# Fitting a minibinder to a 4Fe-4S binding protein

This site posed a problem of mixed chemistry. Its cysteine-bearing loops exposed backbone groups that need hydrogen-bond partners when covered, while aliphatic side chains lay close to acidic and basic ones. The target was a 4Fe-4S binding protein from Myxococcota, possibly a single domain of it, and the binder was a helical protein of 80 residues. All structures and binding effects described here were computed, and none was measured.

Target sequence: MPVRPPSASHDDAVFKKKCIGCGLCGVECENGCIRYYGVDESEHGAGTPYLDVRRRSCTLCMRCTQICPTGALSPIEDKLEVISEEVDMGIAEVERDLCLSYLGRVCGYCHDACPLPGKAIKLTPPGLPVVQDACVGCGRCVEYCPQTPTAISIIPAGSRT

Starting binder: PEDMEIAARVAERMIAHMEAVLREEGVEVSLAEVVEIVLEIIDKRLERARSDENGRLSPRGIRIRELIKEELEERLAELQ

Predicted complex (target, then binder):
Amino acid sequence: MPVRPPSASHDDAVFKKKCIGCGLCGVECENGCIRYYGVDESEHGAGTPYLDVRRRSCTLCMRCTQICPTGALSPIEDKLEVISEEVDMGIAEVERDLCLSYLGRVCGYCHDACPLPGKAIKLTPPGLPVVQDACVGCGRCVEYCPQTPTAISIIPAGSRT
Amino acid sequence: PEDMEIAARVAERMIAHMEAVLREEGVEVSLAEVVEIVLEIIDKRLERARSDENGRLSPRGIRIRELIKEELEERLAELQ
Repeated sequence: MPVRPPSASHDDAVFKKKCIGCGLCGVECENGCIRYYGVDESEHGAGTPYLDVRRRSCTLCMRCTQICPTGALSPIEDKLEVISEEVDMGIAEVERDLCLSYLGRVCGYCHDACPLPGKAIKLTPPGLPVVQDACVGCGRCVEYCPQTPTAISIIPAGSRT
Repeated sequence: PEDMEIAARVAERMIAHMEAVLREEGVEVSLAEVVEIVLEIIDKRLERARSDENGRLSPRGIRIRELIKEELEERLAELQ
């Protein structure tokens, strides 16, 4: 299940039906985080967008939602209060066996990178990251995790329904 | 040059997409009517982008939408 850009339907079949594979969302993407599936990846919809957050995470600029010509990505204002209420790309999940904090070392990069401070990731004593329901799935924490392989992944919103 | 090619491709795909949507709904319309519907959608989105009420498109994004509109207007003229 791919992580789709902001405002995509959580029902991936509905998203694929609306998306015309035009590439405009990537043209507008401020951070260049949108990739597109090829013809050999038709199970995800050839030409449809996904986020590769380990390489480049979403900055929540919402421009991709504004350029979309068919409404496969519905328009969302680039205001944090609107984003926190309306965006749900997925939710971060920490793999405790890989996370430096859970292994007894000092870290916190995911908490510091999160654009929703104090709401989406909290540090519990002695500095253990705990993902909260306010997470919108932008992947900032994934990109900035120092571990290889990353200790954090995004569970796509479509996989929860 | 590159933006014009993008706009032409998007216009063509928007038309094909709208034809498919209408066919699935059982609505019979001419190609000219399909293009008119797509034009109305683009016009509405251009109006919103200029107002900045739902966030902003880049200058390039606005230009591409204008080029898409031009492509659709040209196509409509050919059909009439």

In the starting model, the binder's first helix ran along target K17 to L24 and touched P69 and T70. Its second helix contributed R45, while the following loop and third helix met target L24, V27, E28, Q66 and I67. A script chose the replacements, and each step was compared with the baseline, the best design up to that point.

## The surface around target L24 and I67

The first step combined R60→P with I68→L, and predicted binding was weaker. Binder R60 had packed against target V27, whereas proline only grazed I67. Binder residue 68 stayed marginal, trading target L24 for P69. The pose shifted, and binder R45 lost its hydrogen bond to the target C68 backbone, although new bonds formed elsewhere. Proline may have altered the start of the third helix. The starting design remained the baseline.

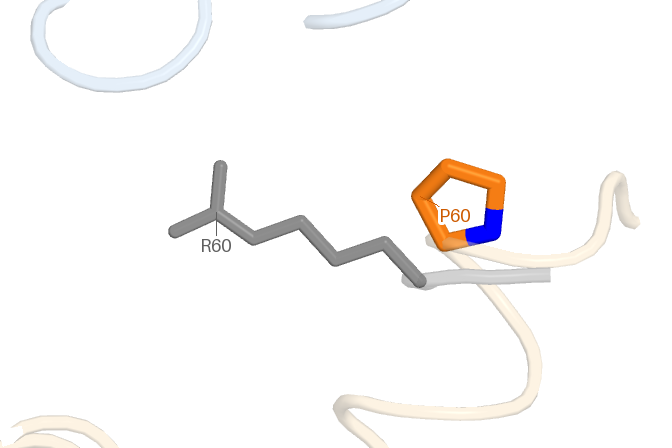
R60→P with the old binder laid onto the new pose and no target residue near enough to draw; close-ups show old side chains in gray, new ones in orange and target residues in blue. Throughout, dashed lines are the polar contacts of just the one model drawn; the discussion ignores those that don't recur across predictions.

L57→Y with R65→I was expected to reduce affinity sharply. Binder L57 had nestled against target E28, Q66 and I67, while binder R65 had bonded to the Q66 backbone and leaned on I67. The variant could not be placed reliably, so crowding by the tyrosine ring was only a possibility.

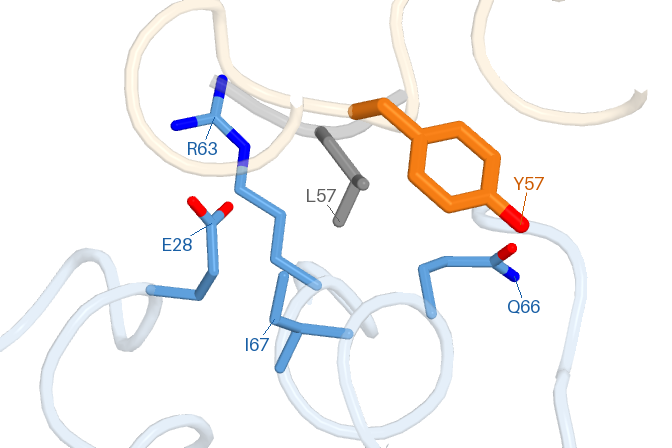
L57→Y laid onto the earlier pose, beside target E28, R63, Q66 and I67.

V10→L and R45→H together were computed to be strongly unfavorable. Binder V10 had rested on target L24 and P69, and binder R45 had reached the C68 backbone. Leucine adds bulk and histidine has less reach than arginine, but with no dependable model of the complex, neither could be singled out.

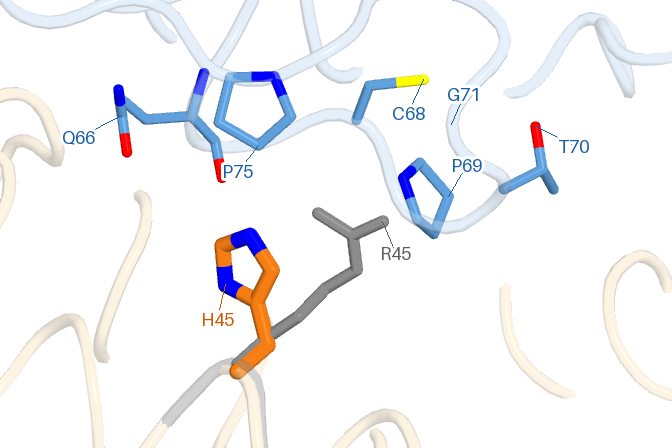
R45→H laid onto the earlier pose, near target Q66, C68, P69 and T70.

Predicted binding was also much weaker with R45→A and L57→W, and the binder's position was again uncertain. Alanine removed the group that had bonded to target C68, while tryptophan brought a large, rigid ring to the spot beside target I67.

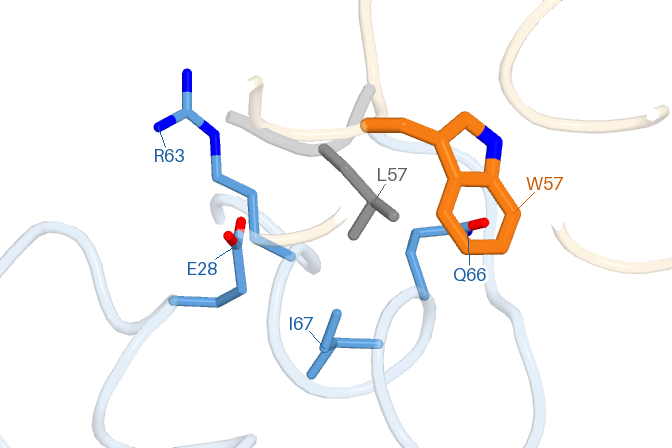
L57→W laid onto the earlier pose, with target E28, R63, Q66 and I67.

The pair V10→I and G55→D was expected to reduce affinity greatly. Binder V10 gained only one carbon where it had met target L24 and P69. Binder G55 had brushed target D78, so aspartate could have introduced charge repulsion. No trustworthy pose emerged to distinguish these ideas.

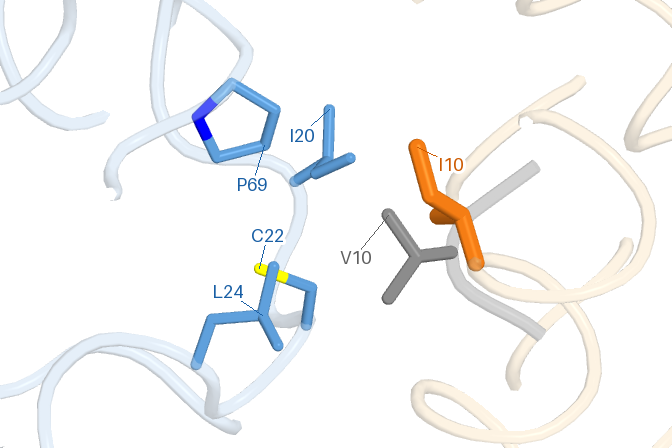
V10→I among target I20, C22, L24 and P69.

With E24→Y and L57→A, predicted binding was markedly reduced. Tyrosine gave up binder E24's salt bridge to target K17, and alanine lost the leucine's packing on target E28, Q66 and I67. Neither found a lasting partner. Binder R56 now lay against target D78 but also near the like-charged R63. Losing support at two separate places plausibly explained the decline.

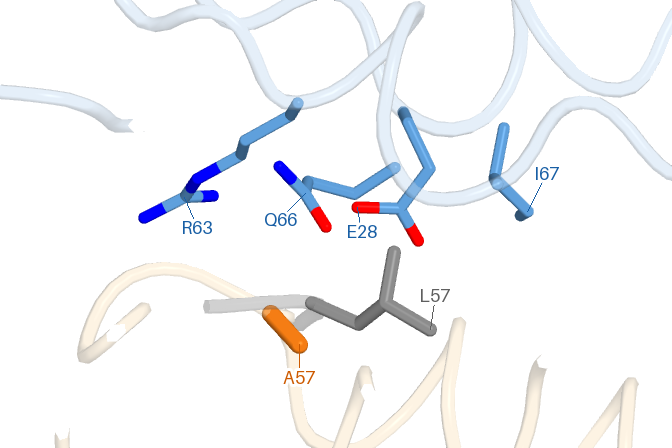
L57→A opposite target E28, R63, Q66 and I67.

## The binder loop and its neighbors

R9→K with S58→V was computed to be highly unfavorable and left the pose unresolved. Binder R9 had only skimmed target C22, but binder S58 had hydrogen-bonded to target E28 through both backbone and side chain. Valine lacks the hydroxyl, which made it the likelier cause, though it was not tested alone.

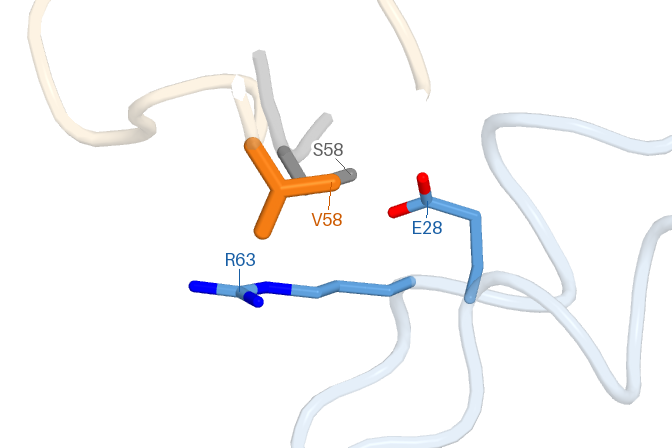
S58→V laid onto the earlier pose, next to target E28 and R63.

After R45→E and E53→I, predicted binding was essentially unchanged, and the baseline stayed. Glutamate dropped the bond from binder residue 45 to the target C68 backbone, while binder residue 53 had no persistent contact in either form. That bond therefore seemed dispensable, which cast suspicion on the replacements that had accompanied R45→H and R45→A.

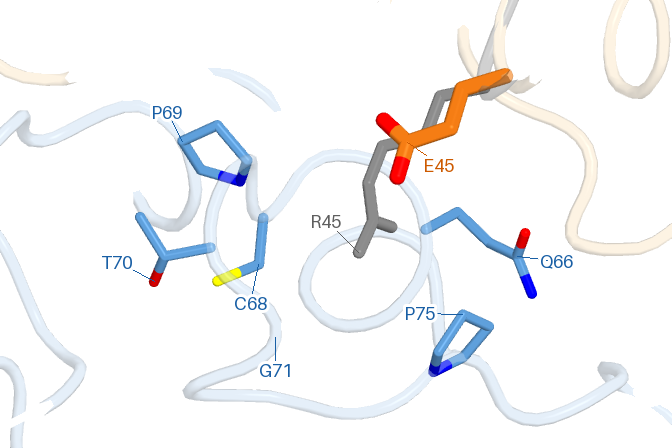
R45→E near target Q66, C68, P69 and T70.

N54→R and R56→E made predicted binding far weaker. Binder residue 54, previously without a regular partner, bonded to the target D78 backbone. Binder residue 56 went from glancing contact with target R63 to a hydrogen bond through its own backbone. These apparent gains did not explain the result.

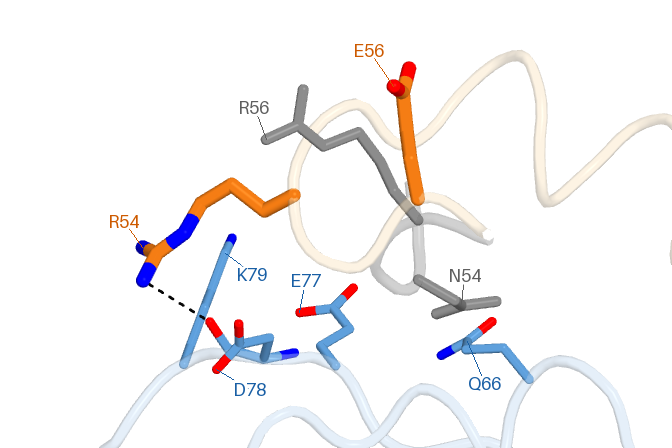
N54→R and R56→E with target Q66, E77, D78 and K79.

A large reduction in affinity was expected from V29→A with G61→A, for which no reliable pose was found. Binder V29 had made no stable target contact, whereas the backbone of binder G61 had bonded to target E28. Even a methyl group might obstruct so close an approach, although an effect of V29→A on the fold could not be excluded.

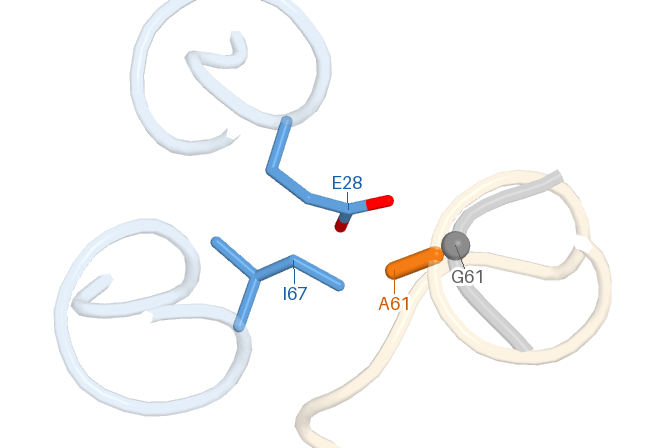
G61→A laid onto the earlier pose, facing target E28 and I67.

G61→V with R65→F was likewise computed to be very unfavorable. Valine pressed against target E28 and I67 but lost glycine's backbone bond to E28. Phenylalanine kept contact with target I67 while giving up the bond to Q66. Together with the alanine variant, this suggested that binder position 61 had little room for a side chain.

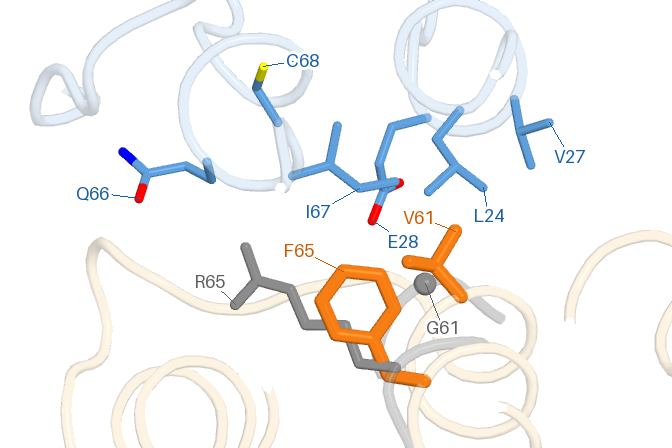
G61→V and R65→F against target L24, V27, E28, Q66 and I67.

## The patch from target I20 to V27

Predicted binding was reduced by R13→K with I64→T. Lysine still lay along target I20 but lost binder R13's bonds to the I20 and G21 backbone. The smaller, more polar threonine hardly reached target L24, which binder I64 had covered. Either loss could have contributed.

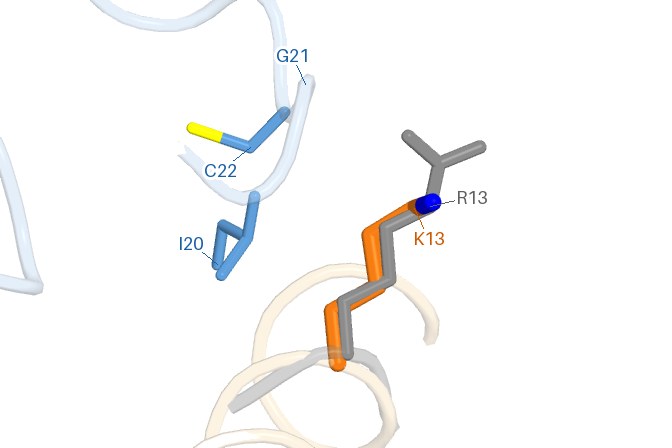
R13→K beside target I20, G21 and C22.

I6→M with R65→L was expected to enhance affinity, and this design became the baseline. Binder I6 had scarcely touched target L24, whereas the longer, flexible methionine spread over G23, L24 and V27. Leucine retained the packing on target I67 without arginine's bond to Q66, and the backbone of binder R56 gained a bond to target R63. Better nonpolar coverage was a reasonable explanation, though the credit could not be divided.

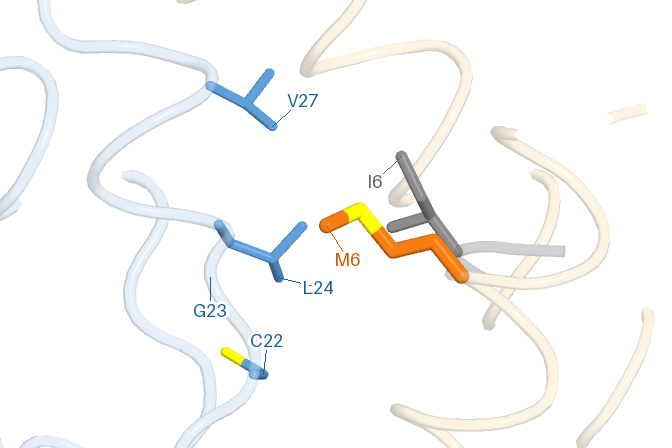
I6→M with target C22, G23, L24 and V27.

## The edge from target R63 to K79

On this baseline, L57→R with R60→M gave weaker predicted binding and was not kept. Methionine preserved binder residue 60's contact with target V27. Arginine, however, abandoned the leucine's seat among target E28, R63, Q66 and I67, merely grazing R63, and binder S58 lost its backbone bond to E28. New packing by binder R45, R48 and R56 apparently did not compensate.

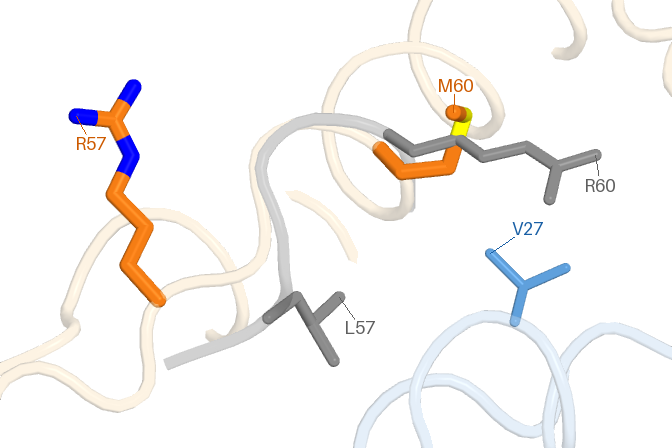
L57→R and R60→M near target V27, with the old binder laid onto the new pose.

Predicted binding improved with R45→K and G55→A, and both were carried into the new baseline. Where arginine had bonded to the target C68 backbone, lysine bonded to the backbones of both Q66 and C68 and lay against I67 and P69. Alanine turned glycine's faint contact with target Q66 into real packing. Binder N54 also settled against target E77, although binder D52 approached that same acid and binder R56 lost its bond to R63. Lysine's compact charged tip may have suited the backbone carbonyls, and alanine may have steadied the loop.

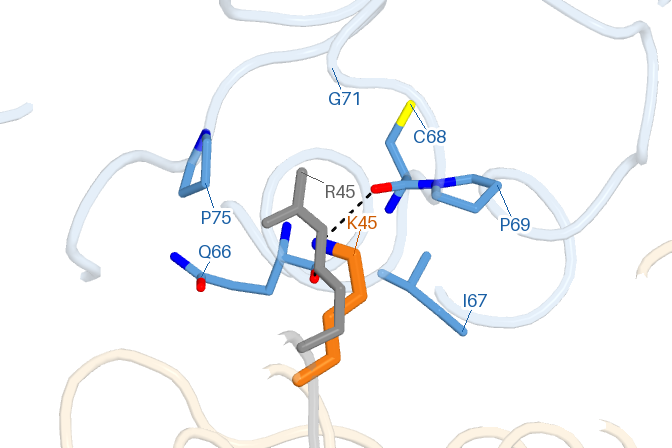
R45→K with target Q66, I67, C68 and P69.

R13→K with N54→D left predicted binding about level, so the baseline held. Lysine again lost the bonds to the target I20 and G21 backbone. Aspartate kept binder N54's packing on target E77 and K79 and its backbone bond with D78, adding a salt bridge to K79 but also a like charge beside E77. The tolerance of lysine here hinted that I64→T had mattered more in the earlier pair, although the baseline differed.

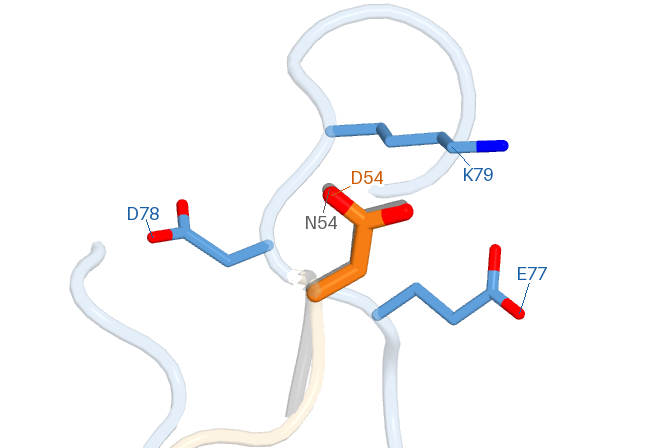
N54→D beside target E77, D78 and K79.

M14→L with N54→D was computed to be roughly neutral and was not adopted. Leucine kept binder M14's contact with target P69 and added I20. Aspartate again sat between attraction to target K79 and repulsion from E77, which may have canceled.

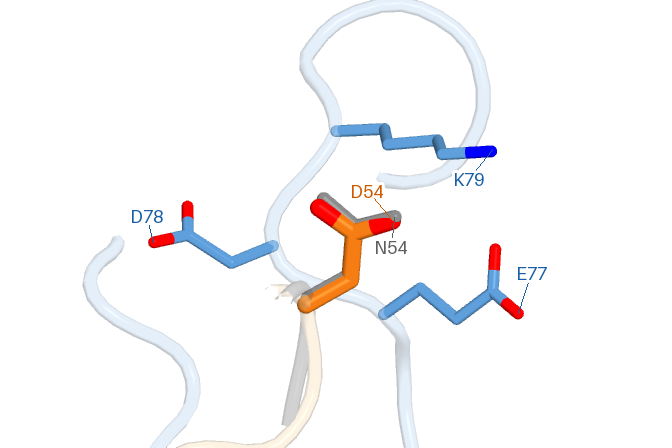
N54→D, from the pair with M14→L, near target E77, D78 and K79.

Pairing M14→L with E73→R also produced no appreciable change in predicted binding, and the baseline stood. Leucine again reached target I20 as well as P69, while binder residue 73 stayed clear of the target with either charge. The extra contact seemed to add little.

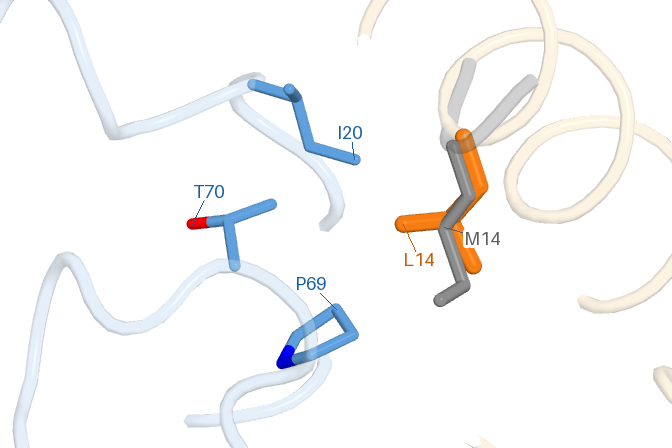
M14→L among target I20, P69 and T70.

## The interface as a whole

The best design carried I6→M, R45→K, G55→A and R65→L. Its complex was modelled with confidence, and its predicted binding was much stronger than that of the starting design.

Final binder: PEDMEMAARVAERMIAHMEAVLREEGVEVSLAEVVEIVLEIIDKKLERARSDENARLSPRGIRILELIKEELEERLAELQ

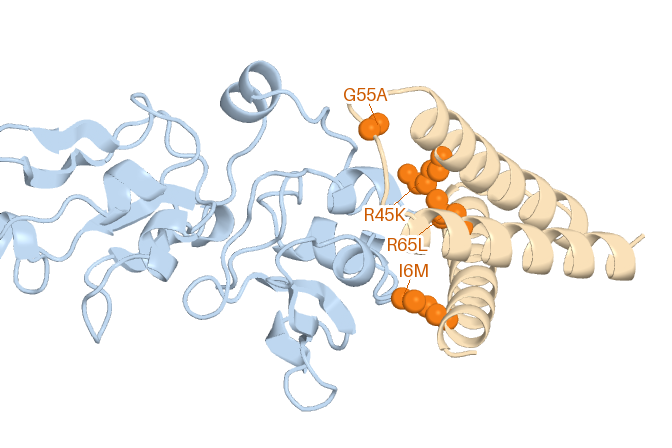
The final complex, with the target in pale blue, the binder in pale orange and side chains that differ from the start as orange spheres.

Because replacements came in pairs, preferences at single positions remained inferences. The predictions favored aliphatic coverage of the target: binder M6, V10 and I64 over the patch from C22 to V27, and binder L57 and L65 against I67. Methionine or leucine served at binder position 14, beside target P69.

Among polar contacts, the predictions favored keeping binder S58 and G61 bonded to target E28, and placing K45 at the Q66 and C68 backbone with a small alanine at binder position 55. Binder R13 and H17 by target I20, E24 opposite K17, R60 on V27 and N54 along E77 to K79 completed the interface, though R13 and N54 tolerated conservative changes.

The changes to avoid, judging from the disfavored pairs, were any side chain at binder position 61, larger ones at 10, loss of the hydroxyl at 58, proline at 60, threonine at 64, and aromatic, tiny or charged residues in place of L57.